The surface covered by this binder was largely helical, mixing hydrophobic patches with charged side chains and taking in a loop near the C terminus. It belonged to a DNA-binding transcriptional regulator from Enterobacterales. All structures and binding outcomes described here were computed predictions, and none came from an assay.

Target sequence: MTVATHIDTASAESMIATFANAVKCIPLMTGDKSEAEYNKALELIEYLVDRDELSNPLFEPLAAKITEYENSAPEFEAFNRRLAEIPTGVAALRTLMDQNGLKAADLIDELGSKSNVSNILSGRRALTVKHIKALASRFNVPADLFI

The starting design, a minibinder of 74 residues: MSSSERVAEVLMDIAEALVEALDEEPEDETGSKVVISLKIEFEIIREARRSGTPVSSSEFARFLAKYDLIRQRR

The predicted pose of the binder on its target:
């Protein structure tokens, strides 16, 4: 006997109802988008991480809801504004400089004068393709870290 | 060391910094939540790398931007 490869209406309705019932207790998945629901969602996703449950079907949708909240909630507005102001590639550059104990003077060969390095870090001057290639070579990382 | 191994080393240094930040007494409730969220994003990236799943450049860039901003507040 060959097993059917389609879902009949009753089976579809049962699957949908079962999922709907399961998500009622999961914070941030349905209903309001309150800070209290967000805090519960953080606790739940930390629980999943601590138990190595990243492949659990709940993980990705829960992570997406947490991100959605963080992108739009009033308490994150100032943080999100500052995040948007970071120039392309500069976060990677600063991270690598910090990890390697480097100052602007140490990157003159790659980025030009000490003044030019300062302008790049502040966003007054953009990283060029030539800069990115030199940095990738200097730090032995893929160039796309700076894009 | 290959550039893939170098990226893994960068990520491990970030992980140590995030663990340390979580152990500190927070002065800003929003900053504390961002550190927790950043730890979660780190675990997603680490698992994707372990499983051979590509992490997009934009996802990585956003992660580093959040880390950079949190690090500067310290």
């Amino acid at each position: 006997m060959t097993v059917a490869t389609h879902i009949d209406t009753a089976s579809a309705e049962s699957m949908i109802a079962t999922f709907a019932n399961a998500v009622k207790c999961i914070p941030l998945m349905t209903g309001d988008k309150s800070e209290a629901e967000y805090n519960k969602a953080l606790e739940l996703i930390e629980y999943l991480v601590d138990r190595d449950e990243l492949s659990n079907p709940l993980f990705e949708p829960l992570a997406a809801k947490i991100t959605e909240y963080e992108n739009s909630a009033p308490e994150f507005e100032a943080f999100n504004r500052r995040l948007a102001e970071i120039p392309t590639g500069v976060a990677a550059l600063r991270t690598l400089m910090d990890q390697n104990g480097l100052k602007a003077a140490d990157l003159i060969d790659e980025l030009g004068s000490k003044s030019n390095v300062s302008n790049i870090l502040s966003g007054r001057r953009a990283l060029t393709v030539k800069h990115i290639k030199a940095l990738a070579s200097r730090f032995n990382v893929p160039a796309d870290l700076f894009i | 060391m290959s550039s893939s191994e170098r990226v893994a080393e960068v990520l491990m240094d970030i992980a140590e910094a995030l663990v340390e930040a979580l152990d500190e007494e927070p002065e800003d409730e929003t900053g504390s939540k961002v550190v927790i969220s950043l730890k979660i994003e780190f675990e997603i990236i680490r698992e994707a790398r372990r499983s051979g799943t590509p992490v997009s450049s934009s996802e990585f860039a956003r992660f580093l931007a959040k880390y950079d901003l949190i690090r500067q507040r310290r």

Binder helix 1 lay against the target loop at Asn140 to Pro142. Helix 2 ran past target Tyr38, Glu46 and Phe76, while helix 3 met target Phe79, Arg94 and Leu145. Each step applied edits to the best binder so far, called the reference, and was judged against it.

Step 1 combined p.Thr30Arg and p.Leu69Met, and predicted affinity declined sharply. Thr30 had hydrogen-bonded to the backbone of target Glu75 and rested on Phe76, whereas arginine only grazed Glu75. Met69 kept leucine's partners and added target Ile86, so the loss at position 30 seemed the likelier cause.

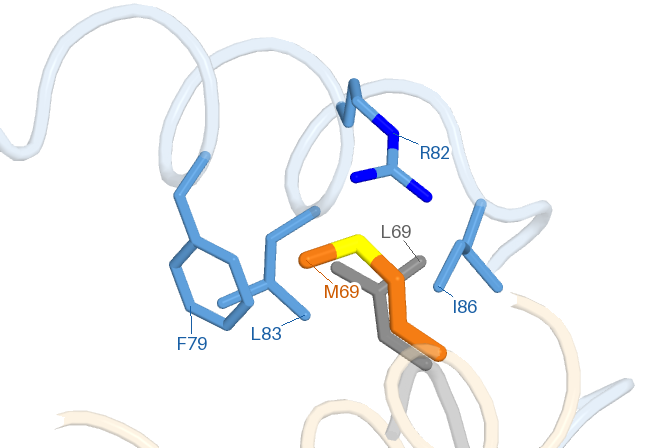
The p.Leu69Met edit near target Phe79, Arg82, Leu83 and Ile86, with the old side chain gray, the new one orange and target residues blue. In every panel, a dashed line is a polar contact in that particular model; the text follows the consensus of the predictions, so the two can differ.

In step 2, the variant with p.Glu43Asp, p.Asp68Ala and p.Arg71Lys was predicted to bind far less strongly than the reference. Binder Asp68 and Arg71 had formed salt bridges with target Arg94 and Asp98, respectively, and both bridges vanished. Losing this charge pairing probably outweighed the new contact between Asp43 and target Leu54.

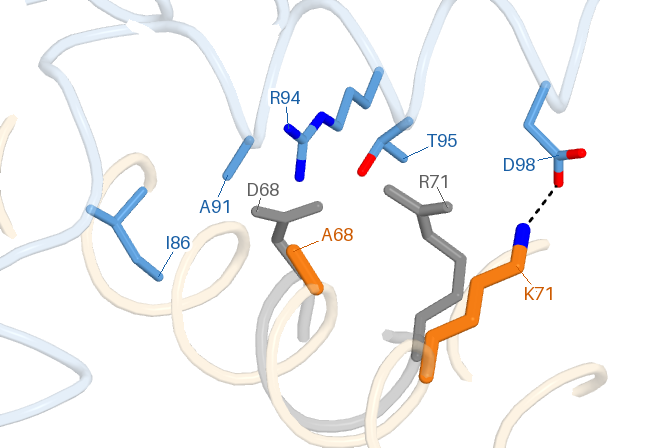
The p.Arg71Lys and p.Asp68Ala edits near target Ala91, Arg94 and Asp98.

Introduced in step 3, p.Val7Gln and p.Thr30Gln improved predicted binding. Valine had touched only target Pro142, but the longer, polar Gln7 also reached Asn140 and Val141, hydrogen-bonding to the latter's backbone. Gln30 preserved threonine's contacts. Binder Leu11 and Leu18 gained packing as Met1 and Ser3 lost contacts, suggesting a better seating of helix 1. This design became the reference.

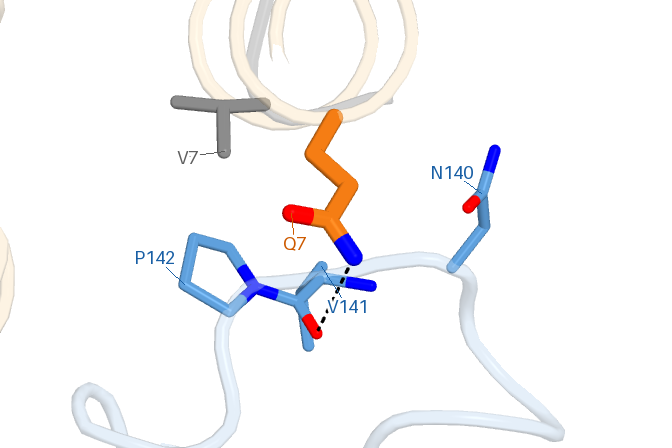
The p.Val7Gln edit beside target Asn140, Val141 and Pro142, with the old binder laid onto the new pose.

In step 4, p.Leu18Phe, p.Ser57Gln and p.Ile70Leu pushed modelled binding steeply downward. Phe18 lost leucine's packing against target Thr95 and Gln99, Gln57 drew away from target Asp144, and Leu70 found no lasting partner. The larger side chains may have fitted poorly, as contacts between helix 1 and the target loop also thinned.

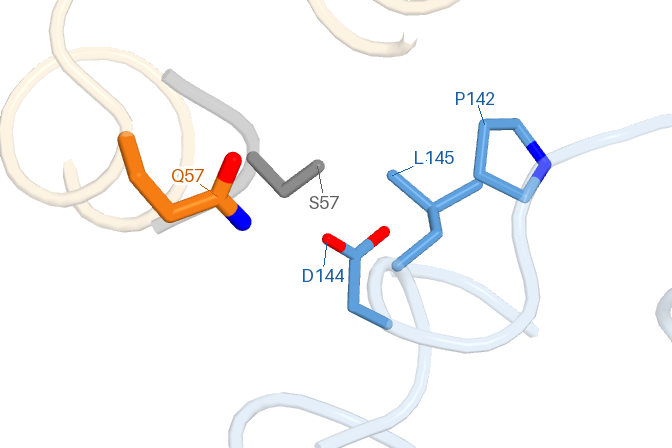
The p.Ser57Gln edit near target Pro142, Asp144 and Leu145.

With p.Gln7Ser, p.Val10Thr and p.Tyr67Trp swapped in at step 5, the design ended up a weaker binder in the prediction. Thr10 gained a hydrogen bond to target Asn140, and Trp67 sat more firmly on target Thr95. The short Ser7, however, lost glutamine's contact with Asn140 and its bond to the target backbone, which may have cost more.

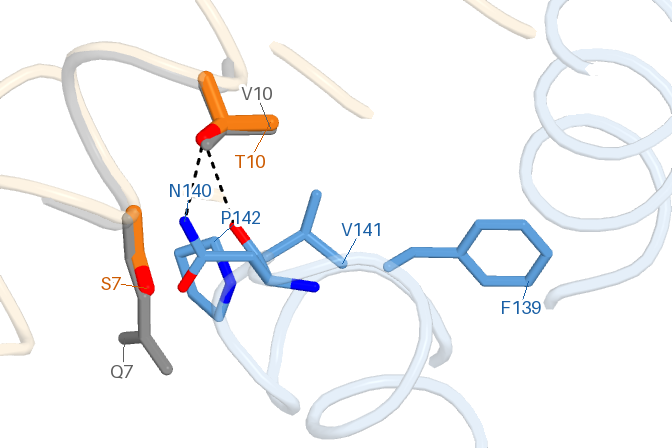
The p.Gln7Ser and p.Val10Thr edits along target Phe139 to Pro142.

For p.Leu11Tyr, p.Ile14Phe and p.Leu69Asp in step 6, the affinity prediction was a decline. Phe14 packed against target Thr95, Leu96 and Leu145, and Asp69 formed a salt bridge with target Arg82. Yet binder positions 7 and 11 both lost target Val141. The bulky rings may have displaced helix 1, and a carboxylate beside target Phe79 and Leu83 may have been costly to strip of water.

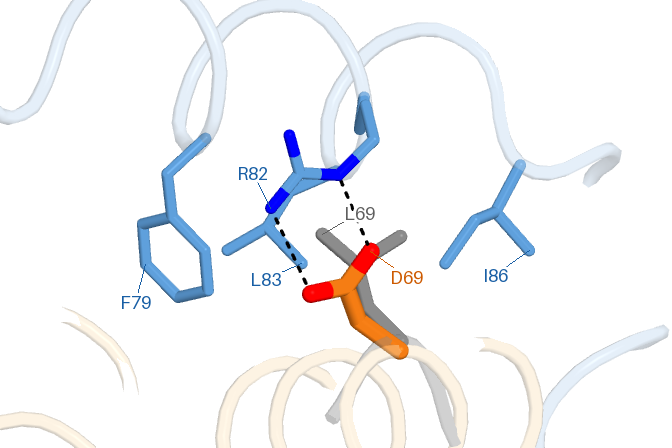
The p.Leu69Asp edit among target Phe79, Arg82 and Leu83.

Step 7 assessed p.Ile14Asn, p.Lys33His and p.Leu69Asp, and the variant was computed to bind much less strongly. His33 retained packing with target Tyr38 and Leu42 but lost lysine's salt bridge to Glu35, as might be expected of a shorter, mostly neutral side chain. Asn14 met target Gln99, and Asp69 again brought charge to a hydrophobic patch, so the blame could not be placed on one edit.

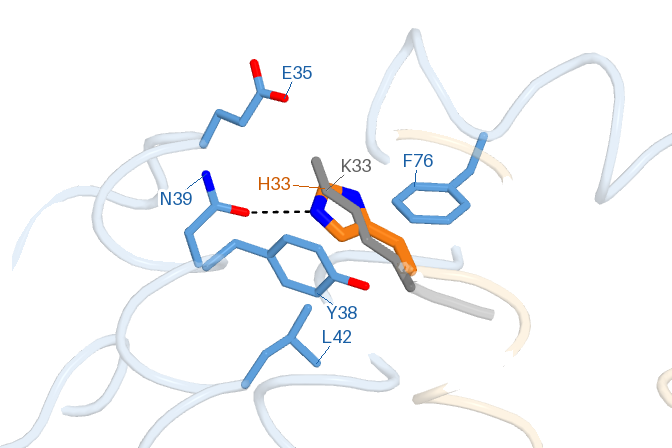
The p.Lys33His edit near target Glu35, Tyr38, Asn39 and Leu42.

The edits of step 8, p.Glu47Pro and p.Ala61Leu, were a major setback for predicted binding. Glu47 had lain against target Leu54, and Ala61 had skimmed target Leu145. The variant could not be placed reliably on the target, leaving no new contacts to interpret. Proline lacks a backbone amide hydrogen and may have disrupted helix 2.

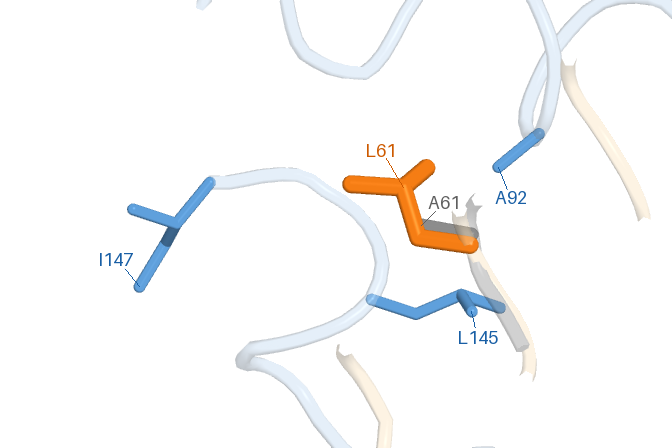
The p.Ala61Leu edit with target Ala92, Leu145 and Ile147.

In step 9, p.Ser57Asn and p.Ile70Pro drove computed binding far downward. Asn57 added a hydrogen bond to target Asp144, while Pro70, like isoleucine, only brushed target Phe79. These local contacts did not explain the drop. Proline may have distorted helix 3 and shifted its neighbours, since binder Leu18, Gln30 and Val34 all lost contacts.

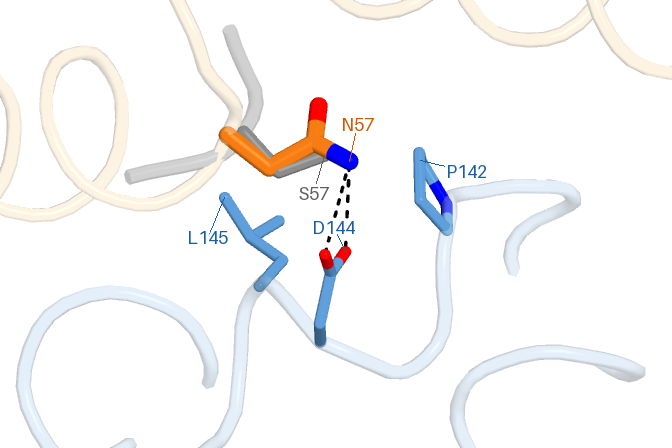
The p.Ser57Asn edit beside target Pro142 and Asp144.

Swapping in p.Tyr67Glu and p.Asp68Arg at step 10 gave a much weaker predicted binder. Arg68 bridged to target Asp98, but it also set a positive charge beside target Arg94, aspartate's former partner. Glu67 lost tyrosine's faint contact with target Thr95. Repulsion was a plausible cause, along with lost packing at binder Leu18 and Leu64.

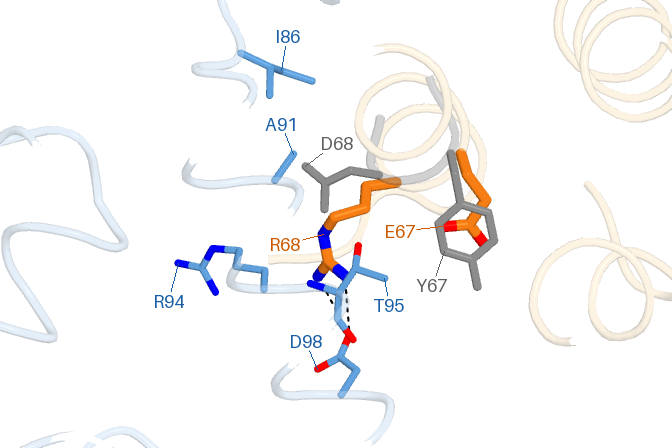
The p.Asp68Arg and p.Tyr67Glu edits near target Arg94, Thr95 and Asp98.

Predicted affinity for step 11, with p.Glu43Met, p.Ser57Asp and p.Arg73Phe, showed no real departure from the reference. Met43 extended to target Leu54, and Phe73 settled against target Phe79 and Arg82. Asp57 reached target Pro142 but sat near the like charge of Asp144. Gains and penalties may have cancelled, or all been small. The edits were not kept.

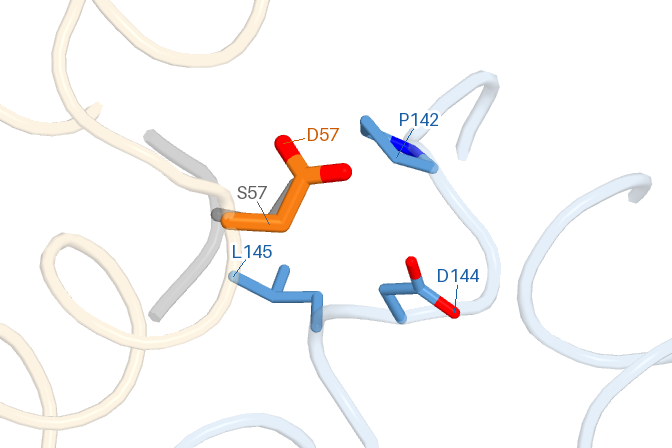
The p.Ser57Asp edit near target Pro142, Asp144 and Leu145.

The step 12 variant, carrying p.Leu18Phe, p.Ala65Leu and p.Asp68Asn, was predicted to bind far less strongly. No trustworthy arrangement of the complex emerged, so only the old contacts offered clues. Neutral asparagine could not replace the salt bridge to target Arg94, and leucine might have crowded the space beside target Leu83, Ile86 and Ala91. Phe18 had already accompanied lost packing in step 4.

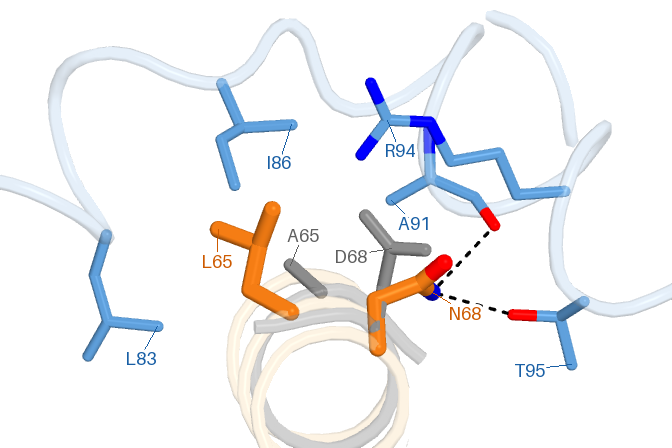
The p.Asp68Asn and p.Ala65Leu edits with target Leu83, Ile86, Ala91 and Arg94.

Brought in at step 13, p.Ile14Thr, p.Val34Leu and p.Ile36Thr were an improvement for modelled binding. Isoleucine had merely leaned on target Glu46, whereas Thr36 also hydrogen-bonded to it, plausibly a better match for a carboxylate. Leu34 kept valine's partners, target Phe76 and Phe79, and Thr14 remained marginal. Binder Lys33 also regained a salt bridge to target Glu75. All three edits entered the reference.

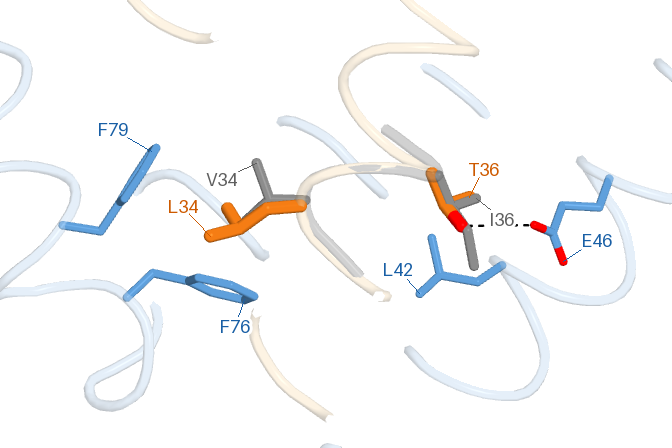
The p.Val34Leu and p.Ile36Thr edits near target Glu46, Phe76 and Phe79.

In step 14, p.Lys39Gln, p.Phe60Val and p.Ala65Ser moved predicted binding downward. Gln39 lost lysine's slight contact with target Glu46, Val60 packed against target Leu145, and Ser65 stayed in light contact with a hydrophobic patch. These modest changes explained little, although binder Gln7 and Ser57 lost hydrogen bonds elsewhere.

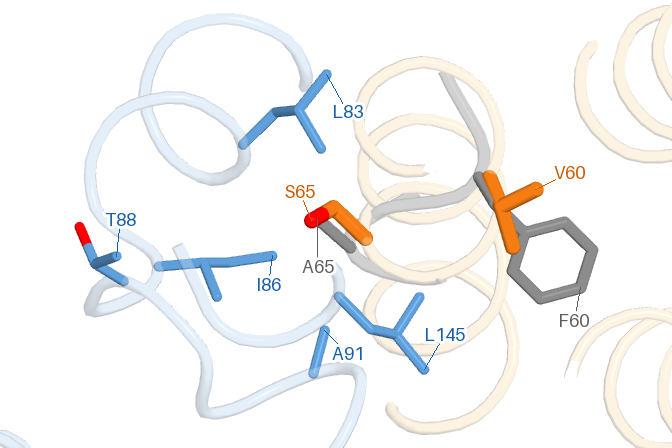
The p.Ala65Ser and p.Phe60Val edits near target Leu83, Ile86, Ala91 and Leu145.

Once p.Arg6Asn, p.Ala17Leu and p.Ala61Leu were swapped in at step 15, the binder came out weaker in the computation. Leu61 gained packing against target Leu145, but Leu17 still hardly reached target Gln99, and Asn6 lost arginine's glancing contact with target Asn140. The cost may have been indirect, as binder Gln7, Asp68 and Leu69 all gave up contacts.

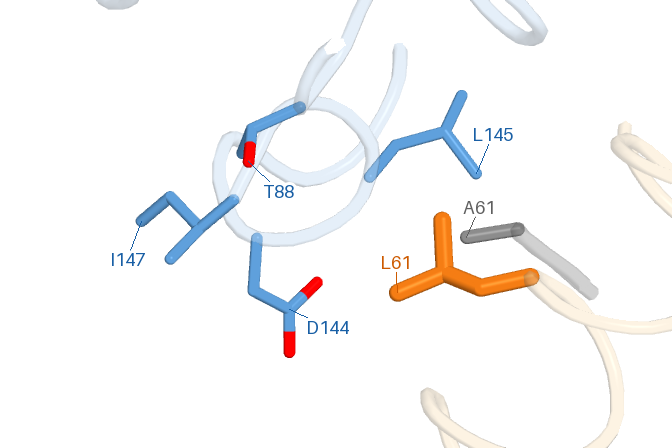
The p.Ala61Leu edit near target Thr88, Asp144 and Leu145.

With p.Gln7Ser, p.Ser57Asn and p.Lys66Met in step 16, expected affinity fell below that of the reference. Ser7 bonded to the backbone of target Asn140 instead of Val141, and Asn57 lost serine's hydrogen bond to target Asp144. Met66 exchanged a salt bridge with target Glu70 and packing against Phe79 for contact with Leu83. The lost polar pairings probably contributed.

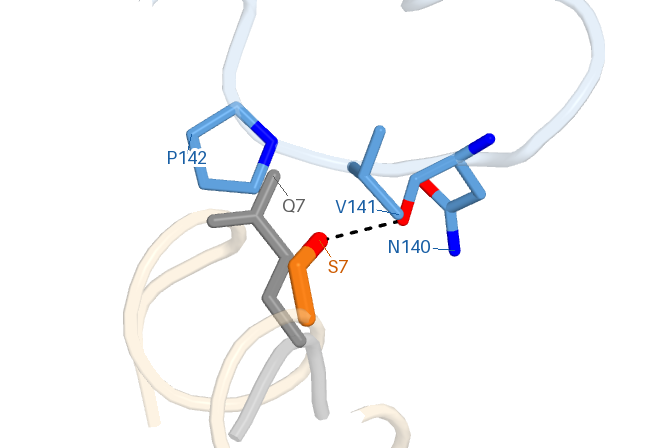
The p.Gln7Ser edit beside target Asn140, Val141 and Pro142.

Step 17 assessed p.Leu18Ala, p.Lys33Arg and p.Gln72Arg, and the variant was predicted to bind more strongly. Arg33 kept the salt bridge to target Glu35 and hydrogen-bonded to Asn39, a pairing suited to its broad guanidinium group, though it released Glu75 and Phe76. Ala18 gave up target Thr95, but binder Val10, Leu11 and Thr14 gained contacts, perhaps because helix 1 could settle closer. Arg72 lay against target Arg94 despite their like charges. The three edits were carried forward together.

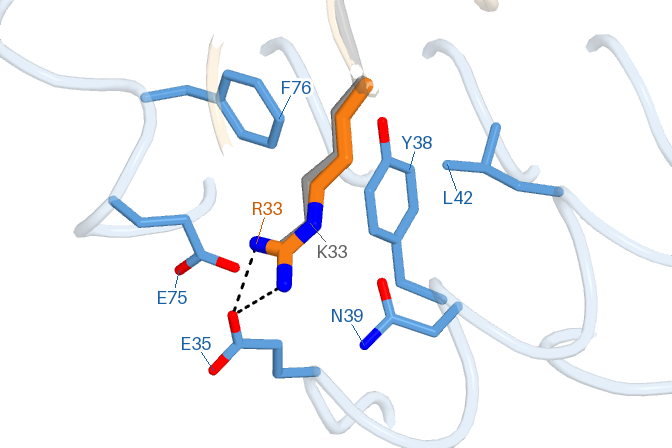
The p.Lys33Arg edit among target Glu35, Tyr38, Asn39 and Leu42.

Introduced in step 18, p.Glu41Lys, p.Leu69Gln and p.Arg71Lys were roughly neutral for predicted binding. Position 41 had no stable partner before or after, and Lys71 preserved the salt bridge to target Asp98. Gln69 lost target Ile86 but still covered Phe79, Arg82 and Leu83, which may explain the tolerance. The reference stayed unchanged.

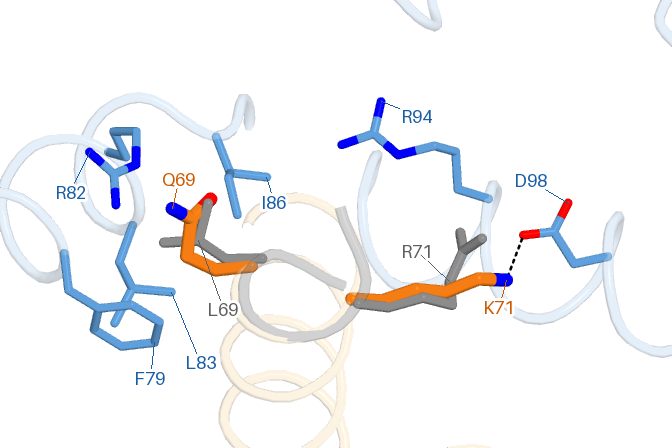
The p.Leu69Gln and p.Arg71Lys edits near target Phe79, Arg82, Leu83 and Asp98.

The best design overall came from step 17 and was predicted to bind far better than the start. It carried p.Val7Gln, p.Ile14Thr, p.Leu18Ala, p.Thr30Gln, p.Lys33Arg, p.Val34Leu, p.Ile36Thr and p.Gln72Arg.

Final sequence: MSSSERQAEVLMDTAEAAVEALDEEPEDEQGSRLVTSLKIEFEIIREARRSGTPVSSSEFARFLAKYDLIRRRR

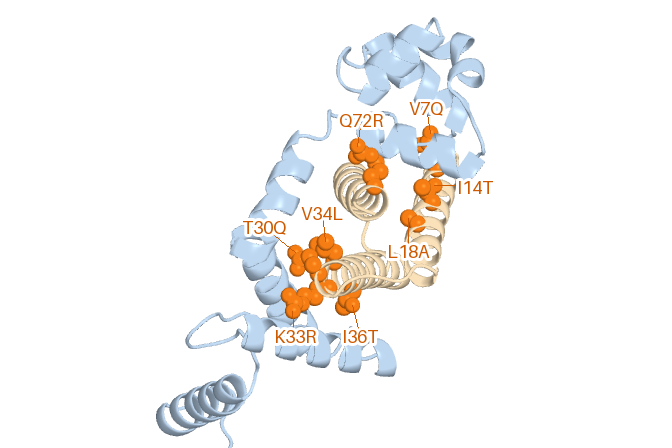
The final complex, with the target pale blue, the binder pale orange and side chains that differ from the start as orange spheres.

Because edits always came in groups, preferences at single positions remained inferences. On helix 1, the predictions favored Gln7 spanning the target loop at Asn140 to Pro142, supported by hydrophobic Val10 and Leu11, although the glutamine's hydrogen bond was dispensable. On helix 2, they favored a neutral hydrogen-bond donor at position 30 for the backbone of target Glu75, a long positive side chain at 33 for target Glu35, an aliphatic one at 34 for target Phe76 and Phe79, and a hydroxyl at 36 for target Glu46.

On helix 3, the predictions favored complementary charges, with binder Lys66, Asp68 and a basic residue at 71 facing target Glu70, Arg94 and Asp98, respectively. An uncharged side chain at 69 suited the patch around target Phe79 and Leu83. They disfavored designs with proline within the helices, aromatic rings at binder positions 11, 14 or 18, serine at 7, or aspartate at 69. Replacing binder Asp68 was the change most consistently tied to a large fall in predicted binding.